Designing a minibinder against a Granulicella thioredoxin family protein

The target is a thioredoxin family protein from Granulicella, or possibly one domain of it. Its site combines helices, strands and a loop, with hydrophobic side chains lying among charged ones.

Target sequence: MPSRRTLPSLVFSAALALIPTAAHAAVPDTGATAADVMTAAEHRAAAEHKNILLTFGASWCGNCRLLDKFFADPTIRPIIDKAFVLADLDTGEHASDTRHANIPGGEKIQTALGGKDAGYPYIVMLDPTGKLLAGSNRPSNLAHPGNIGYPVAPWEIDWFLDMLKKSAPTLTPQDTATIRTWLTTHGPGH

The starting binder, a 94-residue minibinder: SRSRRRRRRRRRSPAQLRVLRSLARRYLAVRRKQRFLRRLLRAARRALRRRRRTTPSGSPVARALARFIEEIEEEIERNNQHLEYLKAMIEANA

Co-folded model of the target and the binder:
Amino acid sequence: MPSRRTLPSLVFSAALALIPTAAHAAVPDTGATAADVMTAAEHRAAAEHKNILLTFGASWCGNCRLLDKFFADPTIRPIIDKAFVLADLDTGEHASDTRHANIPGGEKIQTALGGKDAGYPYIVMLDPTGKLLAGSNRPSNLAHPGNIGYPVAPWEIDWFLDMLKKSAPTLTPQDTATIRTWLTTHGPGH
Amino acid sequence: SRSRRRRRRRRRSPAQLRVLRSLARRYLAVRRKQRFLRRLLRAARRALRRRRRTTPSGSPVARALARFIEEIEEEIERNNQHLEYLKAMIEANA
């Protein structure tokens, strides 16, 4: 498992994949910036020949927690790990919240990646150089424009699977079917 | 005076300086590609105008040039977004 051999990158990337929960803990890490997170994700993605799946979220965001369950699911995680380094940036915390803080620089990175005012979760896939491959914002010329967030509706799930097609060509049709089935059965209100 | 208003700079580690230098090089490389693409776009647009003066019915060559122009325009837009990302990364390290 390549992530084990790159302990600083693994710790940084693994901590970021798990950090939505840790960033929502009582004491935020004030030493890390969004650029530190992304630099580590880029370095690891380049070393492992993967792309980056980057999520933007907040501690109050219920659909962000559903997305965390998706990435943590034992059936889903091996599929996602095959293609991506996961990164997460906490950018949606309310200014009045004394227990959670936005990662410094994260809002600027979210804006640069097309996510200004997008709502949460906001999801993008990047290559190892930070070039945008796919994003959860649907263009304004479609029937349902805007950020899909955690995909629930059939057209949102279709969009997410198209994002994977653009950014994870190593996924098989069975991988895609597994992801579709999981998302179909794990929406909010279950 | 102004020279004495240079406040004490935050000391950066050698690792942080390497990251900033790398980001700067990456930013400049994408900017160079953009300058080339803009020159290519202008040349392709001139070629399409010449074809349309000599090919009254929208020939296959003119349609191919139009598609090529669209591809260049799309690449320019993707690179604009990449430059914004690299700027945000540089700024977040400052």
């Amino acid at each position: 498992m390549p992530s084990r051999r790159t302990l600083p990158s693994l710790v940084f990337s693994a901590a970021l994949a798990l950090i939505p929960t840790a960033a929502h803990a009582a004491v935020p890490d004030t030493g890390a910036t969004a650029a530190d997170v992304m630099t580590a994700a880029e370095h690891r993605a380049a070393a492992e020949h993967k792309n980056i799946l980057l999520t933007f979220g907040a501690s109050w965001c219920g659909n962000c927690r559903l997305l965390d369950k998706f990435f943590a699911d034992p059936t889903i995680r091996p599929i996602i790990d095959k293609a991506f380094v996961l990164a997460d940036l906490d950018t949606g915390e309310h200014a009045s919240d004394t227990r959670h803080a936005n990662i410094p620089g994260g809002e600027k990175i979210q804006t640069a990646l097309g996510g200004k005012d997008a709502g949460y979760p906001y999801i993008v896939m990047l290559d190892p150089t930070g070039k945008l491959l796919a994003g959860s914002n649907r263009p304004s010329n479609l029937a349902h424009p805007g950020n899909i967030g955690y995909p629930v509706a059939p057209w949102e799930i279709d969009w997410f699977l198209d994002m994977l097609k653009k950014s994870a060509p190593t996924l098989t049709p069975q991988d895609t079917a597994t992801i579709r089935t999981w998302l179909t059965t794990h929406g909010p209100g279950h | 005076s102004r020279s004495r208003r240079r406040r004490r700079r935050r000391r950066r580690s050698p690792a942080q300086l390497r990251v900033l230098r790398s980001l700067a090089r990456r930013y400049l490389a994408v900017r160079r590609k953009q300058r080339f693409l803009r020159r290519l776009l202008r040349a392709a647009r001139r070629a399409l105008r010449r074809r349309r003066r000599t090919t009254p019915s929208g020939s296959p060559v003119a349609r191919a040039l139009a598609r090529f122009i669209e591809e260049i325009e799309e690449e320019i837009e993707r690179n604009n977004q990449h430059l914004e990302y690299l700027k945000a990364m540089i700024e977040a390290n400052a």

The site includes the target's helical residues Ala35, Met38, Glu42, Lys108, Ile109, Ala112 and Leu113, the loop from Pro128 to Leu132, and Leu133 on a strand. All structures and outcomes here come from comparing computed models, not from measurement. Every change is in the binder, and each mutant is made from and compared with the current lead, initially the starting design.

1. Do E75N, E84D, A88S and M89Q leave predicted binding intact? No, they impair it severely. On the binder's second helix, Glu75 loses its salt bridge to target Lys131, and the other three positions lose their packing against target Ala112, Lys108, Ile109, Ala35 and Met38. The binder adopts another pose. Polar replacements may suit that largely nonpolar surface poorly, but no single change can be blamed.

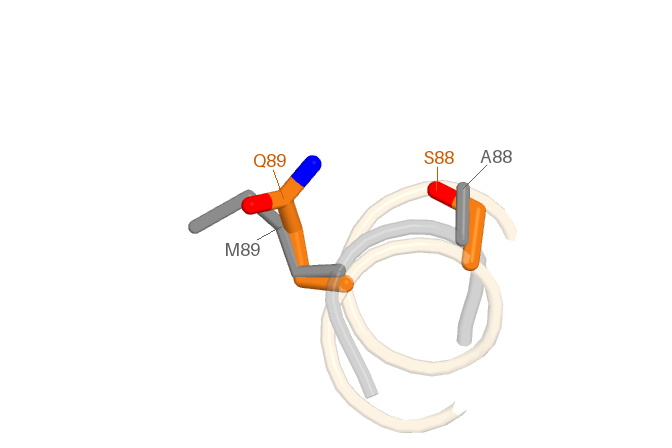
M89Q and A88S in superimposed binders, with old side chains gray and new ones orange; target residues, blue in the close-ups, are too distant to draw here. In every panel, a dashed line is a polar contact in that particular model; some don't hold up in repeat predictions, and the text doesn't count them.

2. Predict the consequence of E75Q and E84D for target engagement. Probably much weaker engagement. Gln75 lacks the charge that pairs with target Lys131, and Asp84 is shorter than the glutamate resting on target Ala112. Both changes look mild, yet the model cannot place this mutant reliably, so their separate effects are unclear.

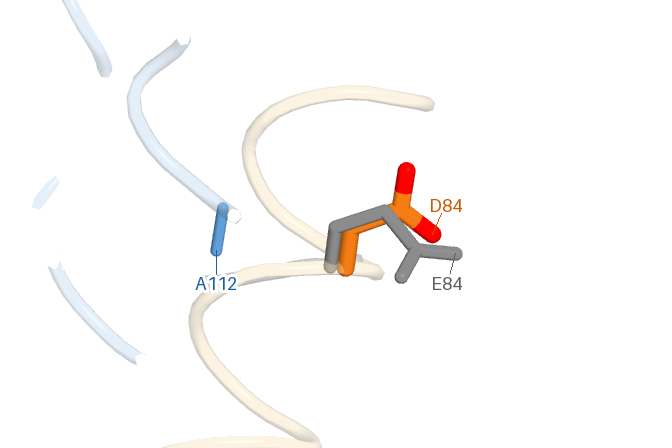
E84D near target Ala112, with the mutant laid onto the lead's pose.

3. What would you expect V19I, Y85W, L86K and E91L to do to binding strength? Probably weaken it greatly. Again no dependable pose emerges. In the lead, binder Tyr85 hydrogen-bonds to target Glu42 and nestles against Ile109, Leu113, Leu126 and Gly130; tryptophan is bulkier and lacks the hydroxyl. Leu91 cannot keep Glu91's salt bridge to target Lys108. Either loss could matter, whereas binder Val19 only grazes target Thr39 and Leu86 makes no lasting contact.

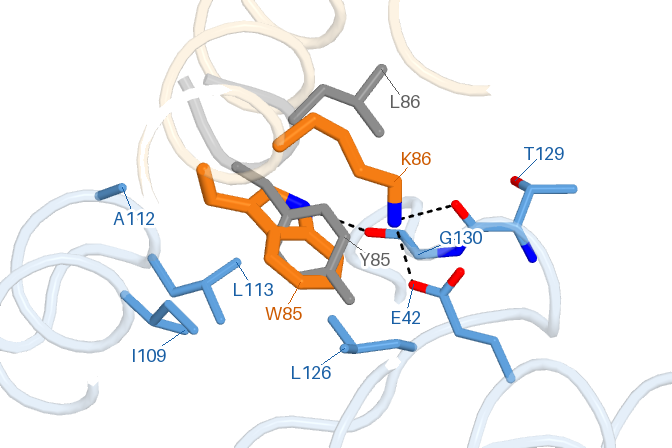
Y85W and L86K, with target Glu42, Ile109, Leu113 and Leu126.

4. Are R26F, E75K, L86Y and E91M together beneficial, detrimental or neutral? Strongly detrimental, in the prediction. Arg26, on the binder's first helix, normally pairs with target Glu42 and hydrogen-bonds to the Thr129 backbone; phenylalanine can do neither. The salt bridges to target Lys131 and Lys108 also go, and Tyr86 finds no partner. The binder sits differently, plausibly because so much charge pairing disappears at once.

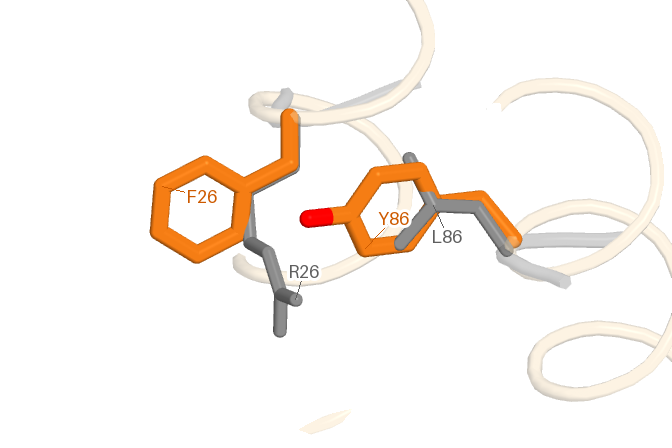
R26F and L86Y, with the binders superimposed.

5. Does modelled binding survive G58D, I72V, E84D and Y85L unharmed? No, it weakens. Binder positions 58 and 72 stay off the target, and Asp84 still meets target Ala112. Leu85 packs against target Met38, Ile109, Leu113 and Gly130, and binder Met89 gains contact with Ile109, but the hydrogen bond to Glu42 is gone. Leucine seems to supply only the hydrophobic part of tyrosine's role.

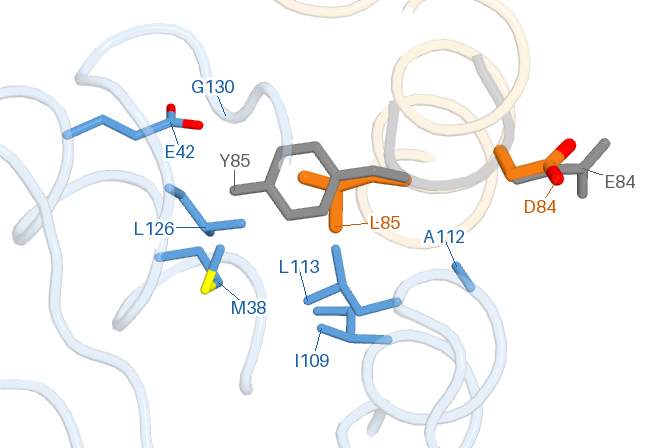
Y85L and E84D, with target Met38, Glu42, Ile109, Ala112 and Leu113.

6. Predict how Q81A and A88H affect engagement. Probably stronger engagement, making this mutant the current lead. Ala81 only brushes target Leu132, where glutamine packed, and His88 keeps target Lys108 but gives up Ile109. The gains lie elsewhere: binder Arg26, His82 and Tyr85 add packing on target Thr129, Gly130 and Met38, respectively, and binder Arg78 no longer crowds the like-charged target Lys131. The pair may let the helices settle more snugly, though neither change is tested alone.

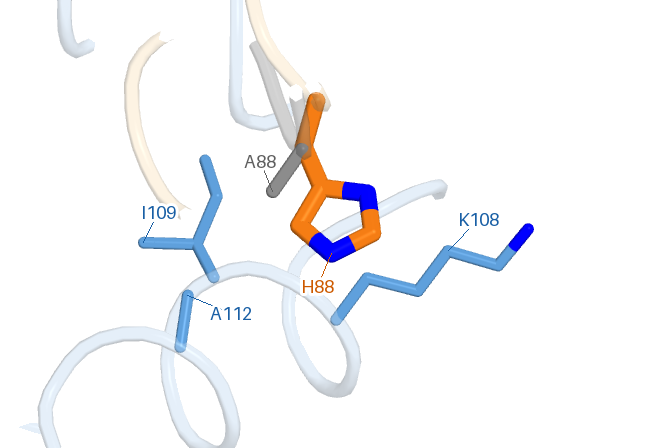
A88H, with target Lys108, Ile109 and Ala112.

7. What, if anything, should R26Q, E84Q, Y85A and N93K do to binding? Probably weaken it sharply. The pose changes, and none of the four new side chains holds a contact. Binder Arg26 and Tyr85 both bond to target Glu42, and alanine also strips away the ring's broad packing. These losses seem likelier causes than those at binder position 84, on target Ala112, or 93, at the fringe by Ala35.

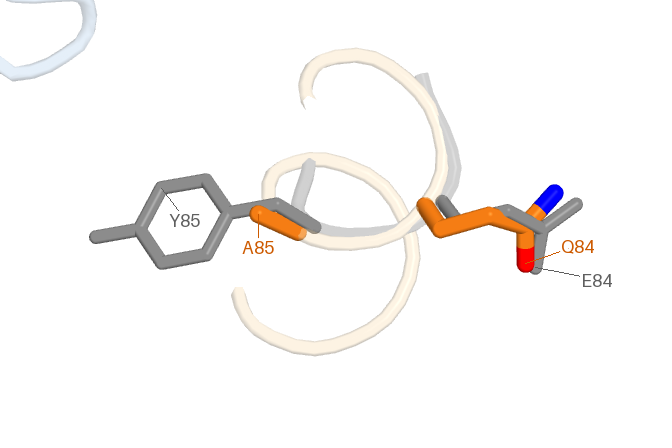
Y85A and E84Q, shown in overlaid binders.

8. Choose one label for E75F with N93S: beneficial, detrimental or neutral. Detrimental, as computed. Phe75 gives up the salt bridge to target Lys131 and gains no packing in return. Binder Asn93 had only a glancing contact with target Ala35, which serine drops, so the lost charge pair is the likelier explanation in this lead.

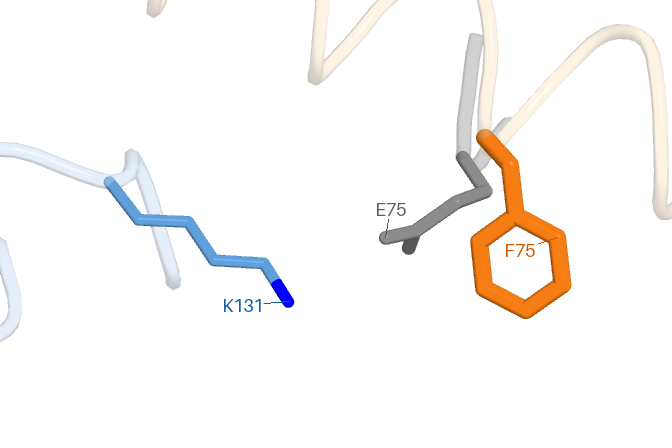
E75F, with target Lys131.

9. Do R26N, E75K, R78K and A92Q preserve predicted binding? No, it falls steeply, and the binder docks differently. Asn26 is uncharged and much shorter than the arginine that reaches target Glu42 and Thr129. Lys75 puts a positive charge where the partner of target Lys131 was. Binder positions 78 and 92 lose only faint contacts, with target Leu132 and Ala35.

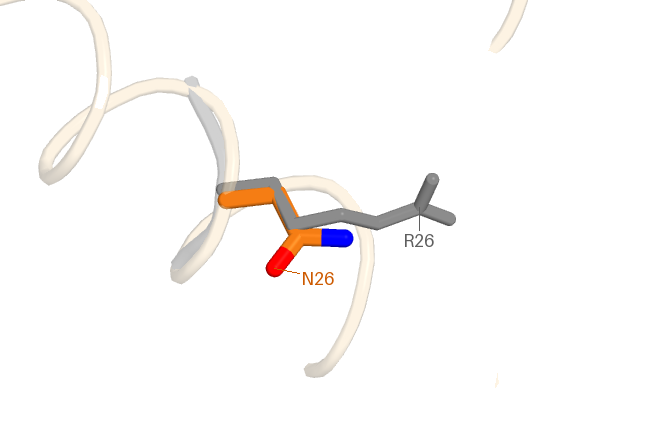
R26N, with the two binders overlaid.

10. What consequence do you predict for engagement from R26Q, E75N, H82V and A92V? Probably far weaker engagement, with no trustworthy pose. Besides removing two salt bridges, this mutant replaces binder His82, which lies along the target loop and hydrogen-bonds to the backbones of Thr129 and Lys131. Valine's side chain cannot make those bonds. With position 92 also enlarged beside target Ala35, the histidine's share remains unknown.

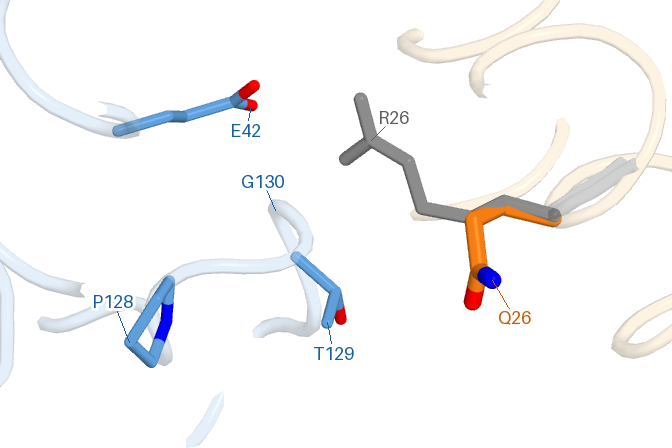
R26Q near target Glu42, Pro128, Thr129 and Gly130, with the mutant laid onto the lead's pose.

11. What would you expect R26Q and E75Q to do to binding strength? Probably reduce it greatly. Both positions stay polar but lose their charges, along with their contacts to target Glu42, Thr129 and Lys131, and the pose shifts. This suggests that polarity alone cannot replace the two salt bridges in this lead.

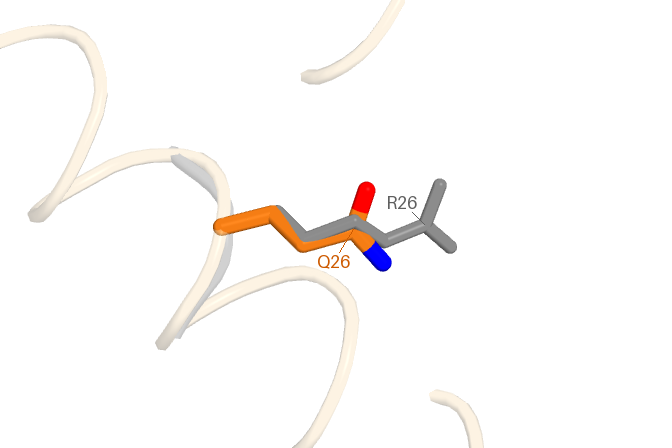
R26Q in the superimposed binders.

12. Which label fits R2A, A47R, R78M and H88V: beneficial, detrimental or neutral? Beneficial, by prediction, and all four changes pass into the current lead. Where binder Arg78 hardly reached target Leu132, Met78 packs against both Leu132 and Leu133. A flexible, nonpolar side chain suits those leucines and is the most plausible source of the gain, though it is not isolated. Val88 keeps the contact with target Lys108, and binder positions 2 and 47 stay clear of the target.

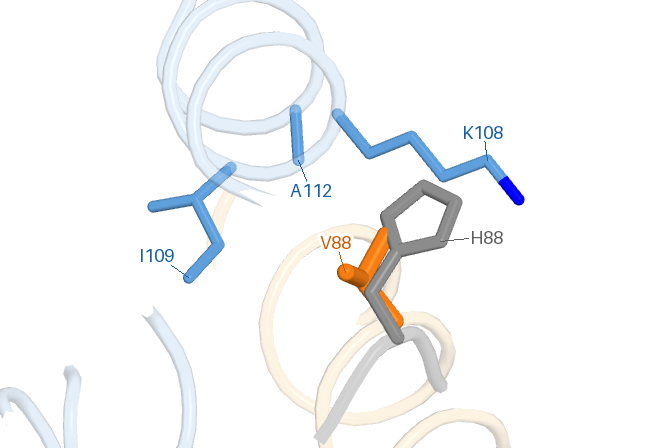
H88V, with target Lys108, Ile109 and Ala112.

13. Do R11G and L28A leave modelled binding intact? Yes, essentially untouched, and the lead is retained. Binder position 11, in a loop, and position 28, on the first helix, make no stable target contact before or after, which probably explains the tolerance.

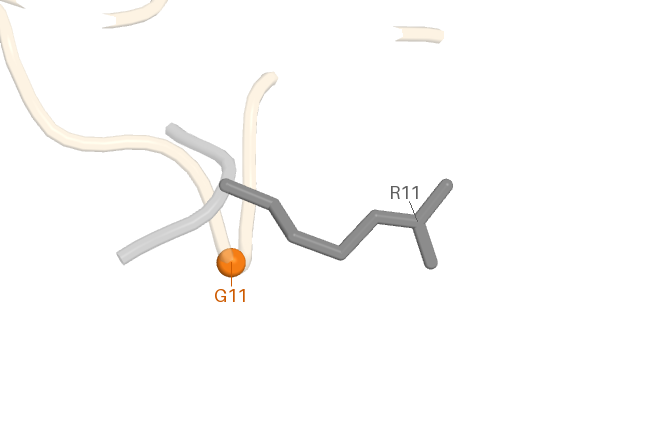
R11G, with the old and new binders overlaid.

14. Predict the effect of E70H and E84D on engagement. Probably little or no change, so neither is kept. Binder position 70 stays off the interface, and Asp84 rests on target Ala112 as glutamate does. The shorter acid appears adequate here, which cautions against blaming it alone for earlier losses.

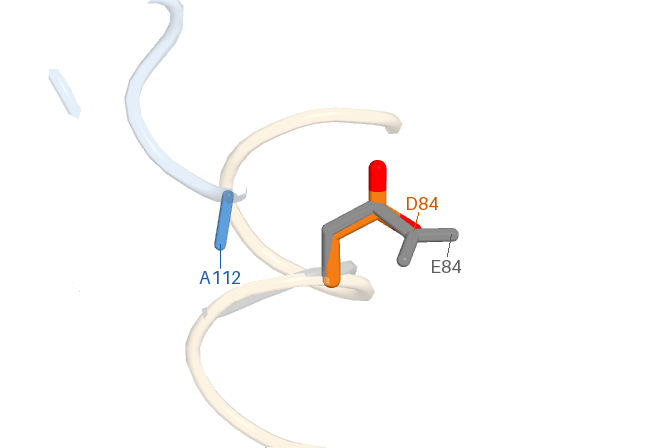
E84D, with target Ala112.

15. What should E74K, E75Q, M78F and A92S do to binding strength? Probably next to nothing, and the lead stands. Binder Glu74 and Glu75 lose their salt bridges to target Lys166 and Lys131, and binder His82 loses its packing on target Thr129. Phe78 still covers target Leu132 and Leu133, while Ser92 still skims Ala35. Hydrophobic packing at position 78 may make the charges less necessary than before, but the contacts do not settle this.

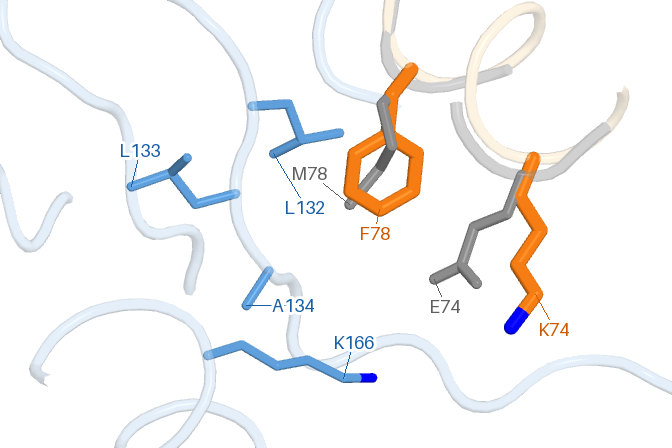
M78F and E74K, with target Leu132, Leu133, Ala134 and Lys166.

The best design overall is mutant 12, which carries R2A, A47R, R78M, Q81A and A88V relative to the start. It is predicted to bind better than the starting design, with a confidently modelled interface.

Final sequence: SASRRRRRRRRRSPAQLRVLRSLARRYLAVRRKQRFLRRLLRAARRRLRRRRRTTPSGSPVARALARFIEEIEEEIEMNNAHLEYLKVMIEANA

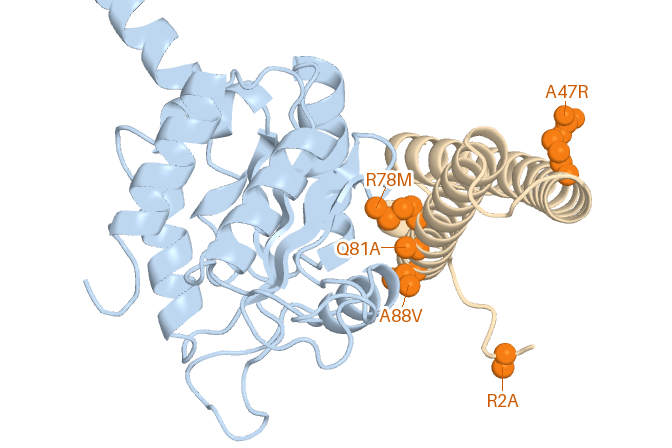
The final complex, with the target pale blue, the binder pale orange and side chains that differ from the start as orange spheres.

The predictions favor a binder centered on Tyr85, whose ring packs among target Met38, Ile109 and Leu113 while its hydroxyl bonds to Glu42. They also favor keeping Arg26, for target Glu42 and the Thr129 backbone, and His82, for the backbone of the target loop. Every mutant replacing one of these three fares worse, although always with other changes present.

Around that center, the models favor a sizeable hydrophobic residue at binder position 78, methionine or phenylalanine, against target Leu132 and Leu133. The best design also has a small alanine at 81, valine at 88 beside target Lys108, and Met89 on target Ala35 and Met38. Position 84 accepts either acid in that design. Glutamate at 75, facing target Lys131, is the safer choice, though one mutant with a hydrophobic residue at 78 manages without it.

The predictions argue against shrinking or enlarging Tyr85, neutralizing positions 26 and 75 together, and, more tentatively, putting small or neutral polar side chains such as serine and glutamine at 88 and 89.